# Shaping a minibinder against flagellar FliJ

The target is the bacterial flagellar protein FliJ.

Target sequence: MKRFRFRLEKVLDARSIAEREAQIKLGEAQQILIALEAKRDKIIEELDFLSEQQREILSNGVTAGKAMQHHRWQRELTKQLREQNDKCREAEIQVAKRRTELLQASRERQVLDRLKVKRQAEHEKLNQKEQQAILDEIGGRCRPSGSRQPDSP

Starting binder: DLRRGVRRLRRILRRIERAQAKDPRRAARLFRRFNRFADKVFPELEAESAGGGNGARLRRLLRRALRQRFRALRIFRRLLRRARR

This is the structural model for those sequences.
């Protein structure tokens, strides 16, 4: 029984490691995006709270100072939201980049995986052919000849 | 003039209202324009208040400007919800 050896096994191992590293990098980028989106959601919640204060402010004697305070607050939140959206967009680009890198690393590993499978199949066929040749040689002394009527009859 | 400033905010708000359903990107740009102009109007209202300006007229203009700002903010929040889907 001859053992199968794949001559590019070390290259396949290296590509498997690269694929794993690309998976880890994608996960890290996704966590960054999730955290940035959570911060964006908190800014939106503050905008919701500010909007809900409309009735209170308009019901009481409105002062210019109070109006200006709320204007500044809204403007700051709108600025923060724009900046946070930019951070989210940049993180989305990084996630897309890492996803592309993972797909490429996976394809490169798959090429060698398919080649290894092909070589294993060829090796198995060769072993079967050799085994059959051995069996044919053992029984290849003319079987009607080996069982030939000894006519010795 | 404060009256002119408050009227201009109203005009920008009406443009936001017309655009919000059919052209949300334009509505968002108009919201930014509304905010830039409000940055001029609200400090002027505050300065007039500090100078002992006309109390009843000033209160009317202030309430009007605030209503316009809150309505603009409400539309902006709707646009945010649509963009996140």
């Amino acid at each position: 029984m001859k053992r199968f050896r794949f001559r590019l096994e070390k290259v396949l191992d290296a590509r498997s490691i690269a694929e794993r590293e690309a998976q880890i990098k994608l996960g890290e980028a996704q966590q960054i995006l999730i955290a940035l989106e959570a911060k964006r959601d908190k800014i939106i919640e503050e905008l919701d709270f500010l909007s809900e204060q409309q009735r209170e402010i308009l019901s009481n004697g409105v002062t210019a100072g109070k109006a200006m305070q709320h204007h500044r607050w809204q403007r700051e939140l709108t600025k923060q939201l724009r900046e946070q959206n930019d951070k989210c967009r940049e993180a989305e680009i990084q996630v897309a980049k890492r996803r592309t890198e993972l797909l490429q690393a996976s394809r490169e590993r798959q090429v060698l995986d398919r080649l290894k499978v092909k070589r294993q199949a060829e090796h198995e066929k060769l072993n079967q052919k050799e085994q059959q040749a051995i069996l044919d040689e053992i029984g290849g002394r003319c079987r009607p000849s080996g069982s030939r009527q000894p006519d010795s009859p | 003039d404060l009256r002119r400033g408050v009227r201009r905010l109203r005009r920008i708000l009406r443009r936001i209202e017309r655009a919000q359903a059919k052209d949300p990107r334009r509505a968002a740009r108009l919201f930014r324009r509304f905010n830039r102009f409000a940055d001029k109007v609200f400090p002027e209202l505050e300065a007039e208040s500090a100078g002992g300006g006309n109390g009843a007229r000033l209160r009317r203009l202030l309430r009007r400007a605030l209503r316009q700002r809150f309505r603009a903010l409400r539309i902006f929040r709707r646009l945010l919800r649509r963009a996140r889907r």

All structures and outcomes here come from computation, and none from laboratory measurement.

## The binder's second and third helices

Round 1 combines D39S in helix 2 with R67K and R77M in helix 3, and this binder is predicted to underperform the starting design, our baseline. S39 hydrogen-bonds to target H71 and R75 but lacks aspartate's salt bridge to R75. K67 lies against target L58 as arginine does. M77 trades a salt bridge to target D48 and a hydrogen bond to S51 for packing against I44 and L47, while binder R81 takes over D48. The lost charge at 39 is one plausible cost.

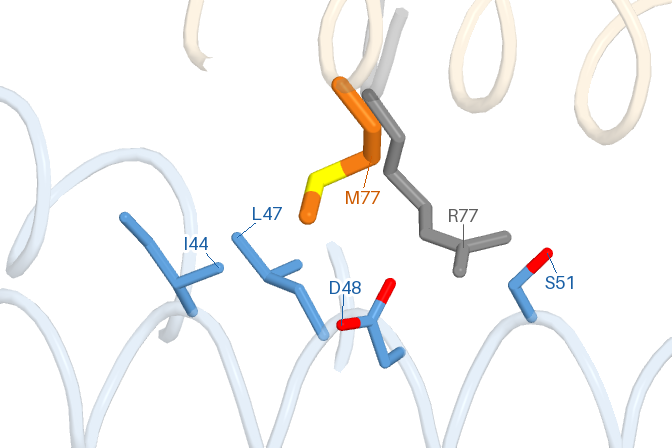
R77M near target I44, L47, D48 and S51, with the old side chain gray, the new one orange and target residues blue. Each close-up shows one of several predicted models, with close polar atoms joined by dashes; some don't hold up in repeat predictions, and the text doesn't count them.

Round 2 makes F42N and E46D in helix 2 and L66I in helix 3. In this variant, predicted binding is far weaker than in the baseline. Originally F42 rests on target A67 and H71, E46 on M68, and L66 on L58 and A67. The variant cannot be placed reliably, so damage to this largely nonpolar patch is only an inference.

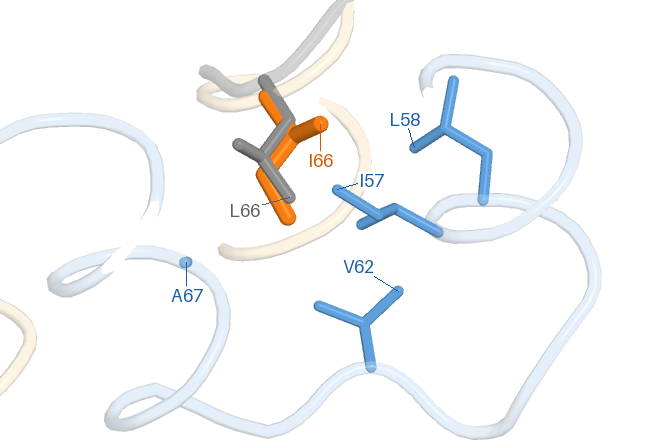
L66I, overlaid on the baseline pose, beside target I57, L58, V62 and A67.

In round 3, with A38H in helix 2 and R63F in helix 3, the binder is expected to bind much less strongly. Baseline A38 just grazes target H71, while R63 lies against target L58 and hydrogen-bonds to its backbone. Phenylalanine's side chain cannot make that bond, and histidine may crowd position 38, but there is no dependable pose to confirm either idea.

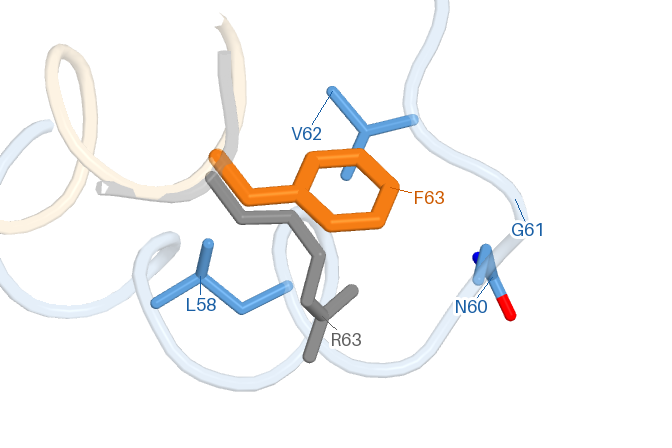
R63F, overlaid on the baseline pose, beside target L58, N60, G61 and V62.

Round 4's helix 2 substitutions, N35L, F42G and P43L, are predicted to be roughly binding-neutral. The binder docks differently: position 35 moves from target Q74 and R75 to L81 and R82, and position 43 from target M68 to R75. G42 replaces ring packing with a backbone hydrogen bond to target H71. A different pose says little about the original contacts, and the baseline stays.

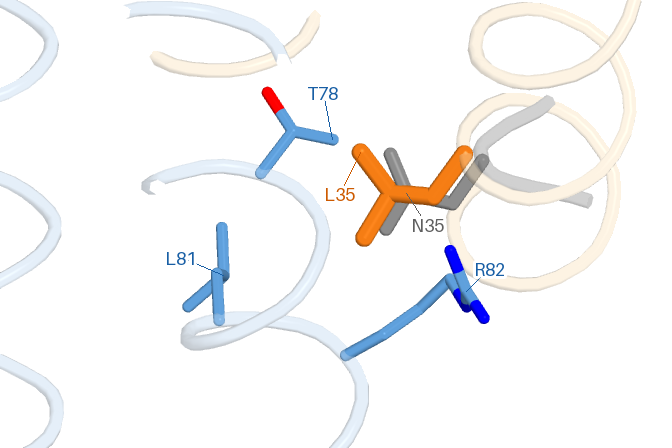
N35L near target T78, L81 and R82, with the old binder overlaid on the new pose.

## The target's L47 and R75 patches

Round 5 introduces S49E in helix 2 and R77L in helix 3, and this binder is predicted to outbind the baseline. Where serine hardly reaches target A64, E49 packs against T63 and A64 and hydrogen-bonds to the A64 backbone. L77 gives up arginine's polar bonds to target D48 and S51 and settles against L47 and D48, with binder R81 supplying a replacement salt bridge. The design seems to add nonpolar contact while keeping the charge pairing, though either substitution could drive the gain. Both enter the baseline.

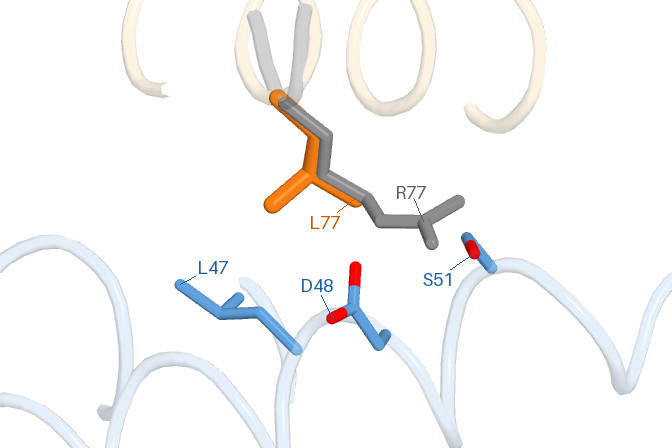
R77L beside target L47, D48 and S51.

In round 6's variant, N35E with F70H and F76Y in helix 3, modelled binding is about as strong as in the baseline. N35 only leans on target R75, whereas E35 adds salt bridges to R75 and R82 and a hydrogen bond to T78. H70 hydrogen-bonds to target S51 and meets R55, but loses phenylalanine's packing against Q53, Q54 and I57. Y76 keeps the contact with target L81. Gains and losses may cancel, and nothing is adopted.

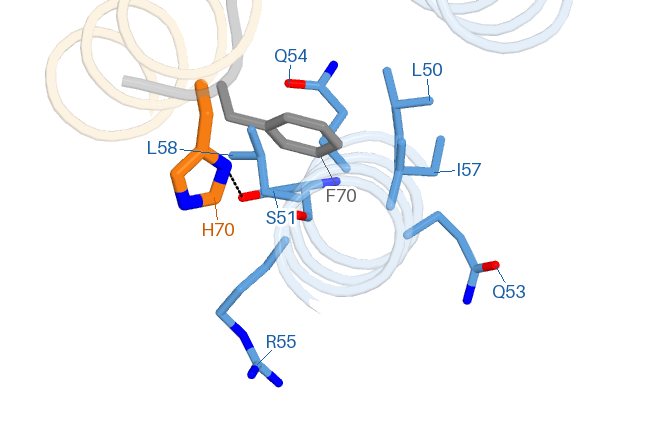
F70H among target S51, Q53, Q54, R55 and I57.

Given D39A, R69S and L80V in round 7, the binder is expected to bind about as strongly. A39 loses the salt bridge to target R75, though it still packs there and its backbone bonds to H71. In helix 3, S69 retains a hydrogen bond to target Q74, and V80 packs against target I44 and L81, where leucine only brushes L81. That packing may offset the lost charge. The baseline is unchanged.

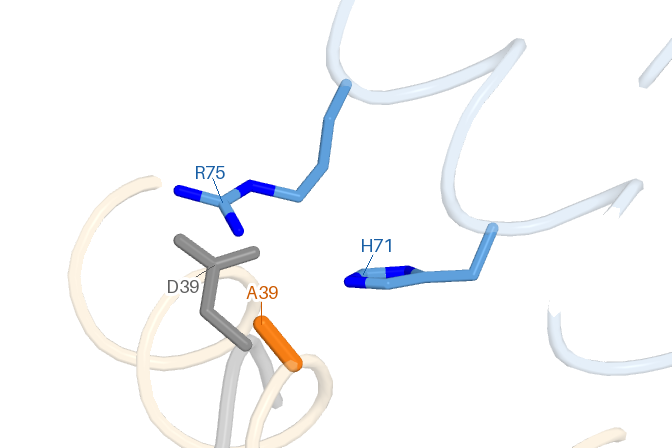
D39A beside target H71 and R75.

Round 8's set, N35E, E46A and R84L, is a predicted gain for binding. E35 again adds salt bridges to target R75 and R82 and a hydrogen bond to T78. A46 touches target A64 and M68 as glutamate does, suggesting that this spot needs no charge. At the end of helix 3, R84 pairs with target D41 and touches I44 but sits near the positive R40. L84 gives up those contacts and packs against R40 without repulsion. Better charge matching plausibly explains the result, and all three substitutions join the baseline.

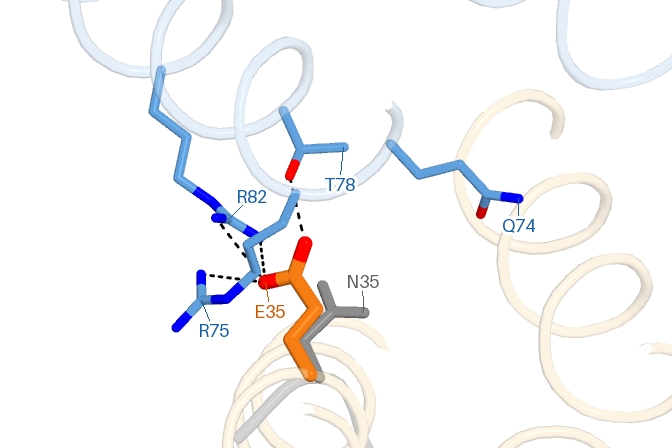
N35E among target Q74, R75, T78 and R82.

## Helix 3 along target S51 and Q74

The round 9 binder, with R59I, R69L and L73H, is predicted to underperform the baseline. I59 loses an already marginal contact with target V62. L69 still touches target H71 but cannot make arginine's hydrogen bonds to H71 and Q74. H73 gains a bond to target Q74 while losing leucine's packing against S51. The changes at 69 and 73 are the likelier costs.

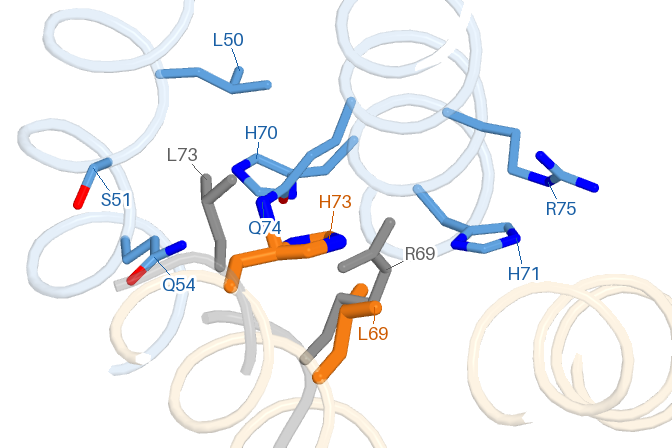
L73H and R69L near target S51, H70, H71 and Q74.

In round 10's R32K, F70Q and L77H variant, computed binding is weaker than in the baseline. K32, in helix 2, stays against target R82. Of phenylalanine's target partners S51, Q53, Q54 and I57, Q70 keeps only Q54. H77 exchanges packing against target L47 for a hydrogen bond to D48. Exposed hydrogen bonds compete with water and may not repay the lost packing.

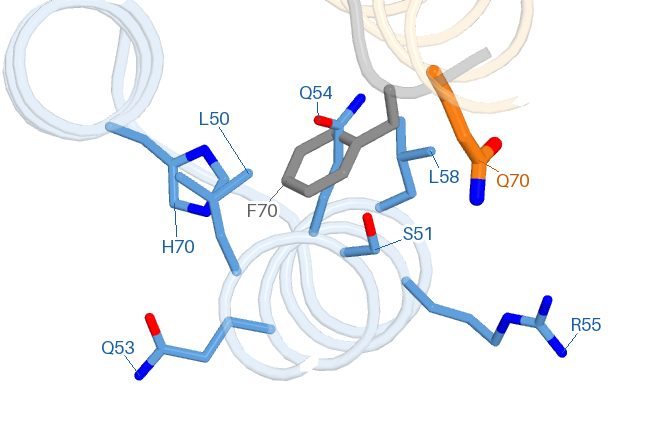
F70Q among target L50, S51, Q53 and Q54.

If the binder takes D39A, R63N and L73F, as in round 11, it is expected to bind far less strongly. A39 loses its bonds to target H71 and R75, and binder E35 also lets go of R75. N63 no longer bonds to the backbone of target L58. F73 adds packing against target L47 and L50, but the loss of polar anchors on both helices probably matters more.

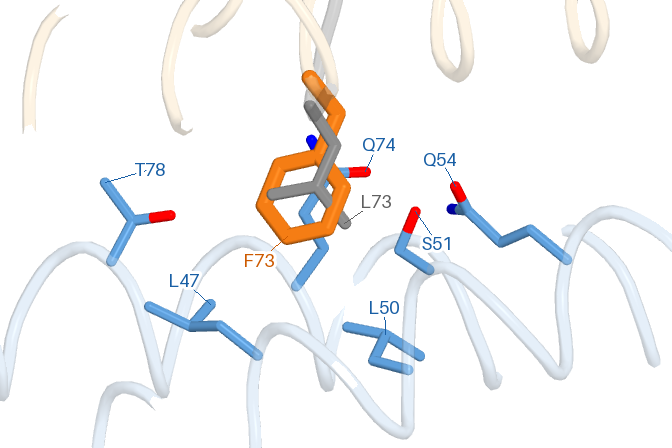
L73F among target L47, L50, S51 and Q74.

Round 12's set, D39M, L80A and R81I, is a large predicted loss for binding. In the baseline, D39 pairs with target R75, R81 pairs with target D48, and L80 rests against target I44 and L81. No trustworthy pose emerges for the variant. Removing both charges while shrinking a nonpolar side chain is a reasonable, unconfirmed explanation.

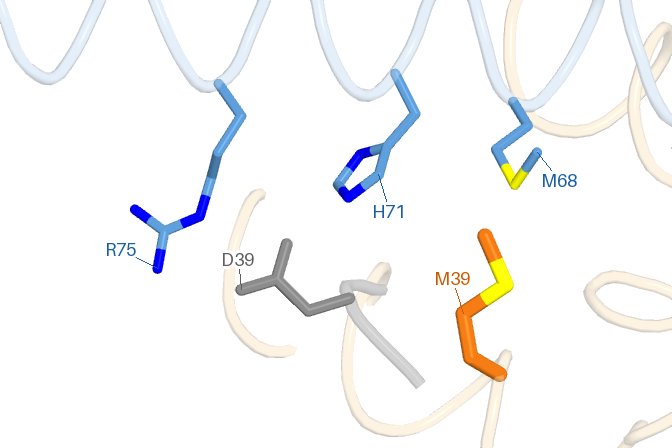
D39M, overlaid on the baseline pose, near target M68, H71 and R75.

## From target S51 to the V62 loop and H71

The round 13 binder, with A38G and F70H, is predicted to roughly match the baseline, still the round 8 design. G38 turns a faint contact with target H71 into a backbone hydrogen bond. H70 replaces phenylalanine's broad packing with a hydrogen bond to target S51. The new bonds may compensate for that packing, and neither substitution is kept.

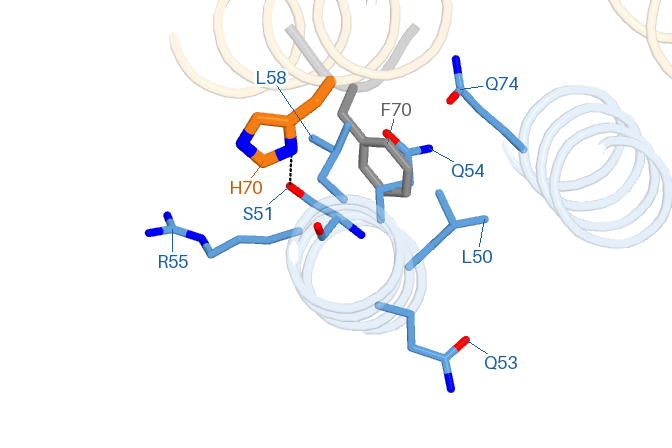
F70H near target S51, Q53, Q54 and R55.

In round 14's L62N and F70H variant, predicted binding is about as strong as in the baseline, which stays. L62, in helix 3, lies against target V62, T63 and A64. Asparagine keeps the A64 contact and hydrogen-bonds to the backbone of V62, a loop residue accessible to a polar partner. Here H70 packs against target S51, Q54, R55 and L58, so its ring may partly stand in for phenylalanine's.

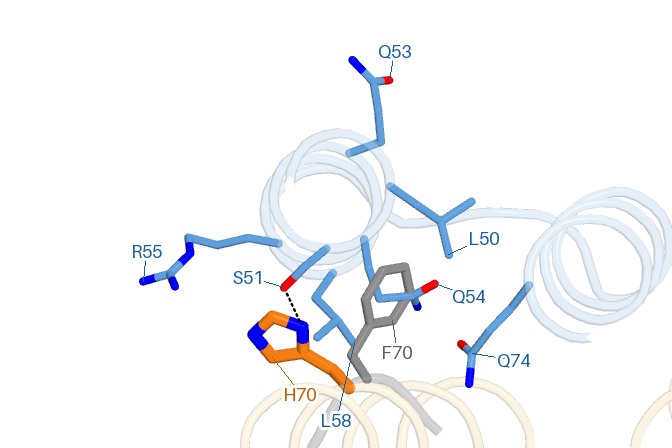
F70H beside target S51, Q54, R55 and L58.

With R69T and F70H in round 15, the binder is expected to bind about as strongly, and the baseline holds. T69 loses arginine's hydrogen bonds to target H71 and Q74 and scarcely reaches the surface. H70 both packs against and hydrogen-bonds to target S51 and Q54. Together with round 7, this suggests that R69 is less important than its contacts imply, which shifts suspicion in round 9 toward L73H without isolating it.

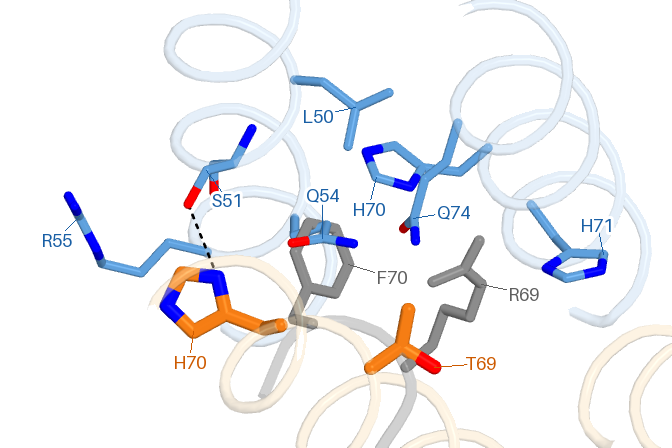
F70H and R69T near target S51, Q54, H71 and Q74.

Round 16's helix 3 set, R63A, R74H and L80S, is a predicted loss for binding. A63 loses the hydrogen bond to the backbone of target L58, H74 loses the one to target Q54, and S80 gives up packing against target I44 and L81. The Q54 bond also disappears in rounds 13 and 14 without a net penalty, so positions 63 and 80 are the likelier causes.

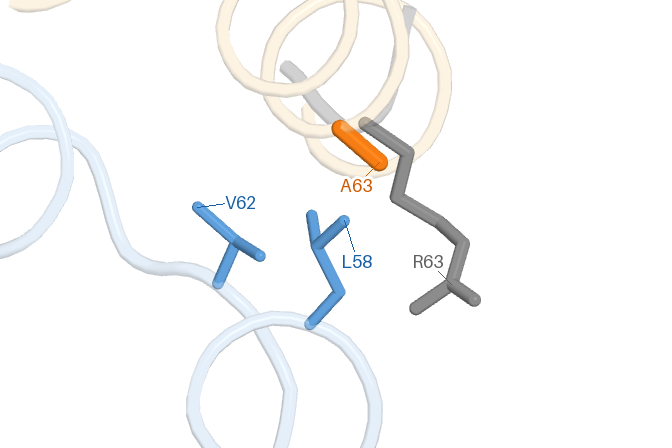
R63A beside target L58 and V62.

The round 17 binder, with A38G and L62N, is predicted to be level with the baseline and is not adopted. G38, like alanine, only skims target H71. N62 preserves leucine's contacts with target V62, T63 and A64 and again bonds to the V62 backbone. This edge of the interface appears to accept either side chain.

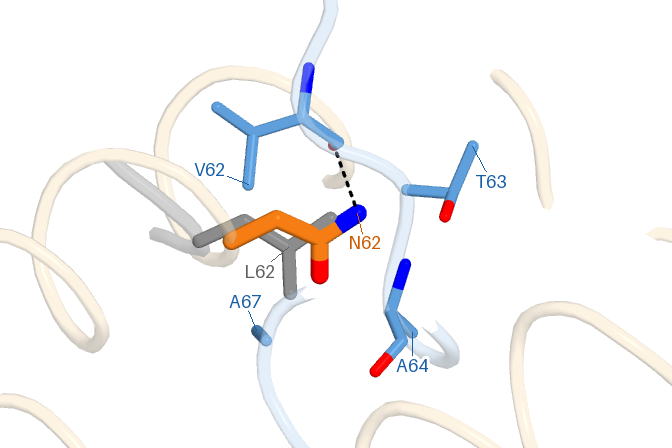
L62N near target V62, T63, A64 and A67.

In round 18's D39A and F70H variant, modelled binding is weaker than in the baseline. H70's contacts narrow to target S51. A39 loses its hold on target H71 and R75, and binder E35 loses its bonds to target R75 and T78. Since F70H is tolerated in several other combinations, D39A is the probable cause. Round 7 tolerates D39A, but with different companion substitutions and before E35 is adopted, so its cost seems to depend on context.

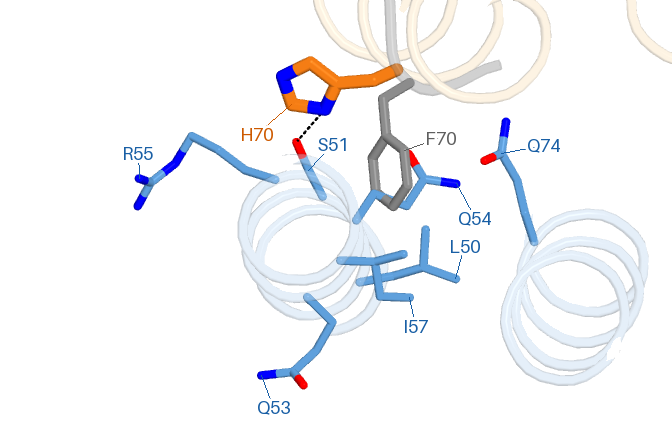
F70H among target S51, Q53, Q54 and I57.

## What FliJ wants from a binder

The best design by prediction is that of round 8, carrying N35E, E46A, S49E, R77L and R84L.

Final sequence: DLRRGVRRLRRILRRIERAQAKDPRRAARLFRRFERFADKVFPELAAEEAGGGNGARLRRLLRRALRQRFRALRIFLRLLRRALR

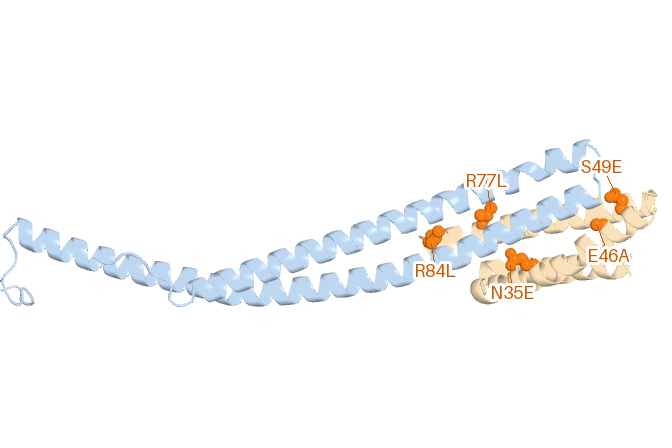
The final complex, with the target pale blue, the binder pale orange and side chains that differ from the start as orange spheres.

On helix 2, the predictions favor acidic residues at 35 and 39, facing target R75 and R82 and hydrogen-bonding to H71 and T78. Nonpolar F42, P43 and A46 cover the area around target M68, and E49 reaches the backbone of target A64.

On helix 3, they favor arginine at 63 for the backbone of target L58, and at 81 for target D48. Nonpolar side chains line the helix: L66 against target L58 and A67, L73 against S51 and Q74, L77 against L47, leucine or valine at 80 against I44 and L81, and L84 against R40. There is room for glycine at 38, asparagine at 62, serine or threonine at 69, and histidine in place of F70.

The predictions generally disfavor removing the charge at 39, replacing R63, putting histidine at 73 or 77, or cutting position 80 down to alanine or serine. Designs with glutamine at 70, or with positions 42, 46 and 66 altered together, also fare poorly. Because every round changes several residues at once, each of these preferences is an inference from combinations.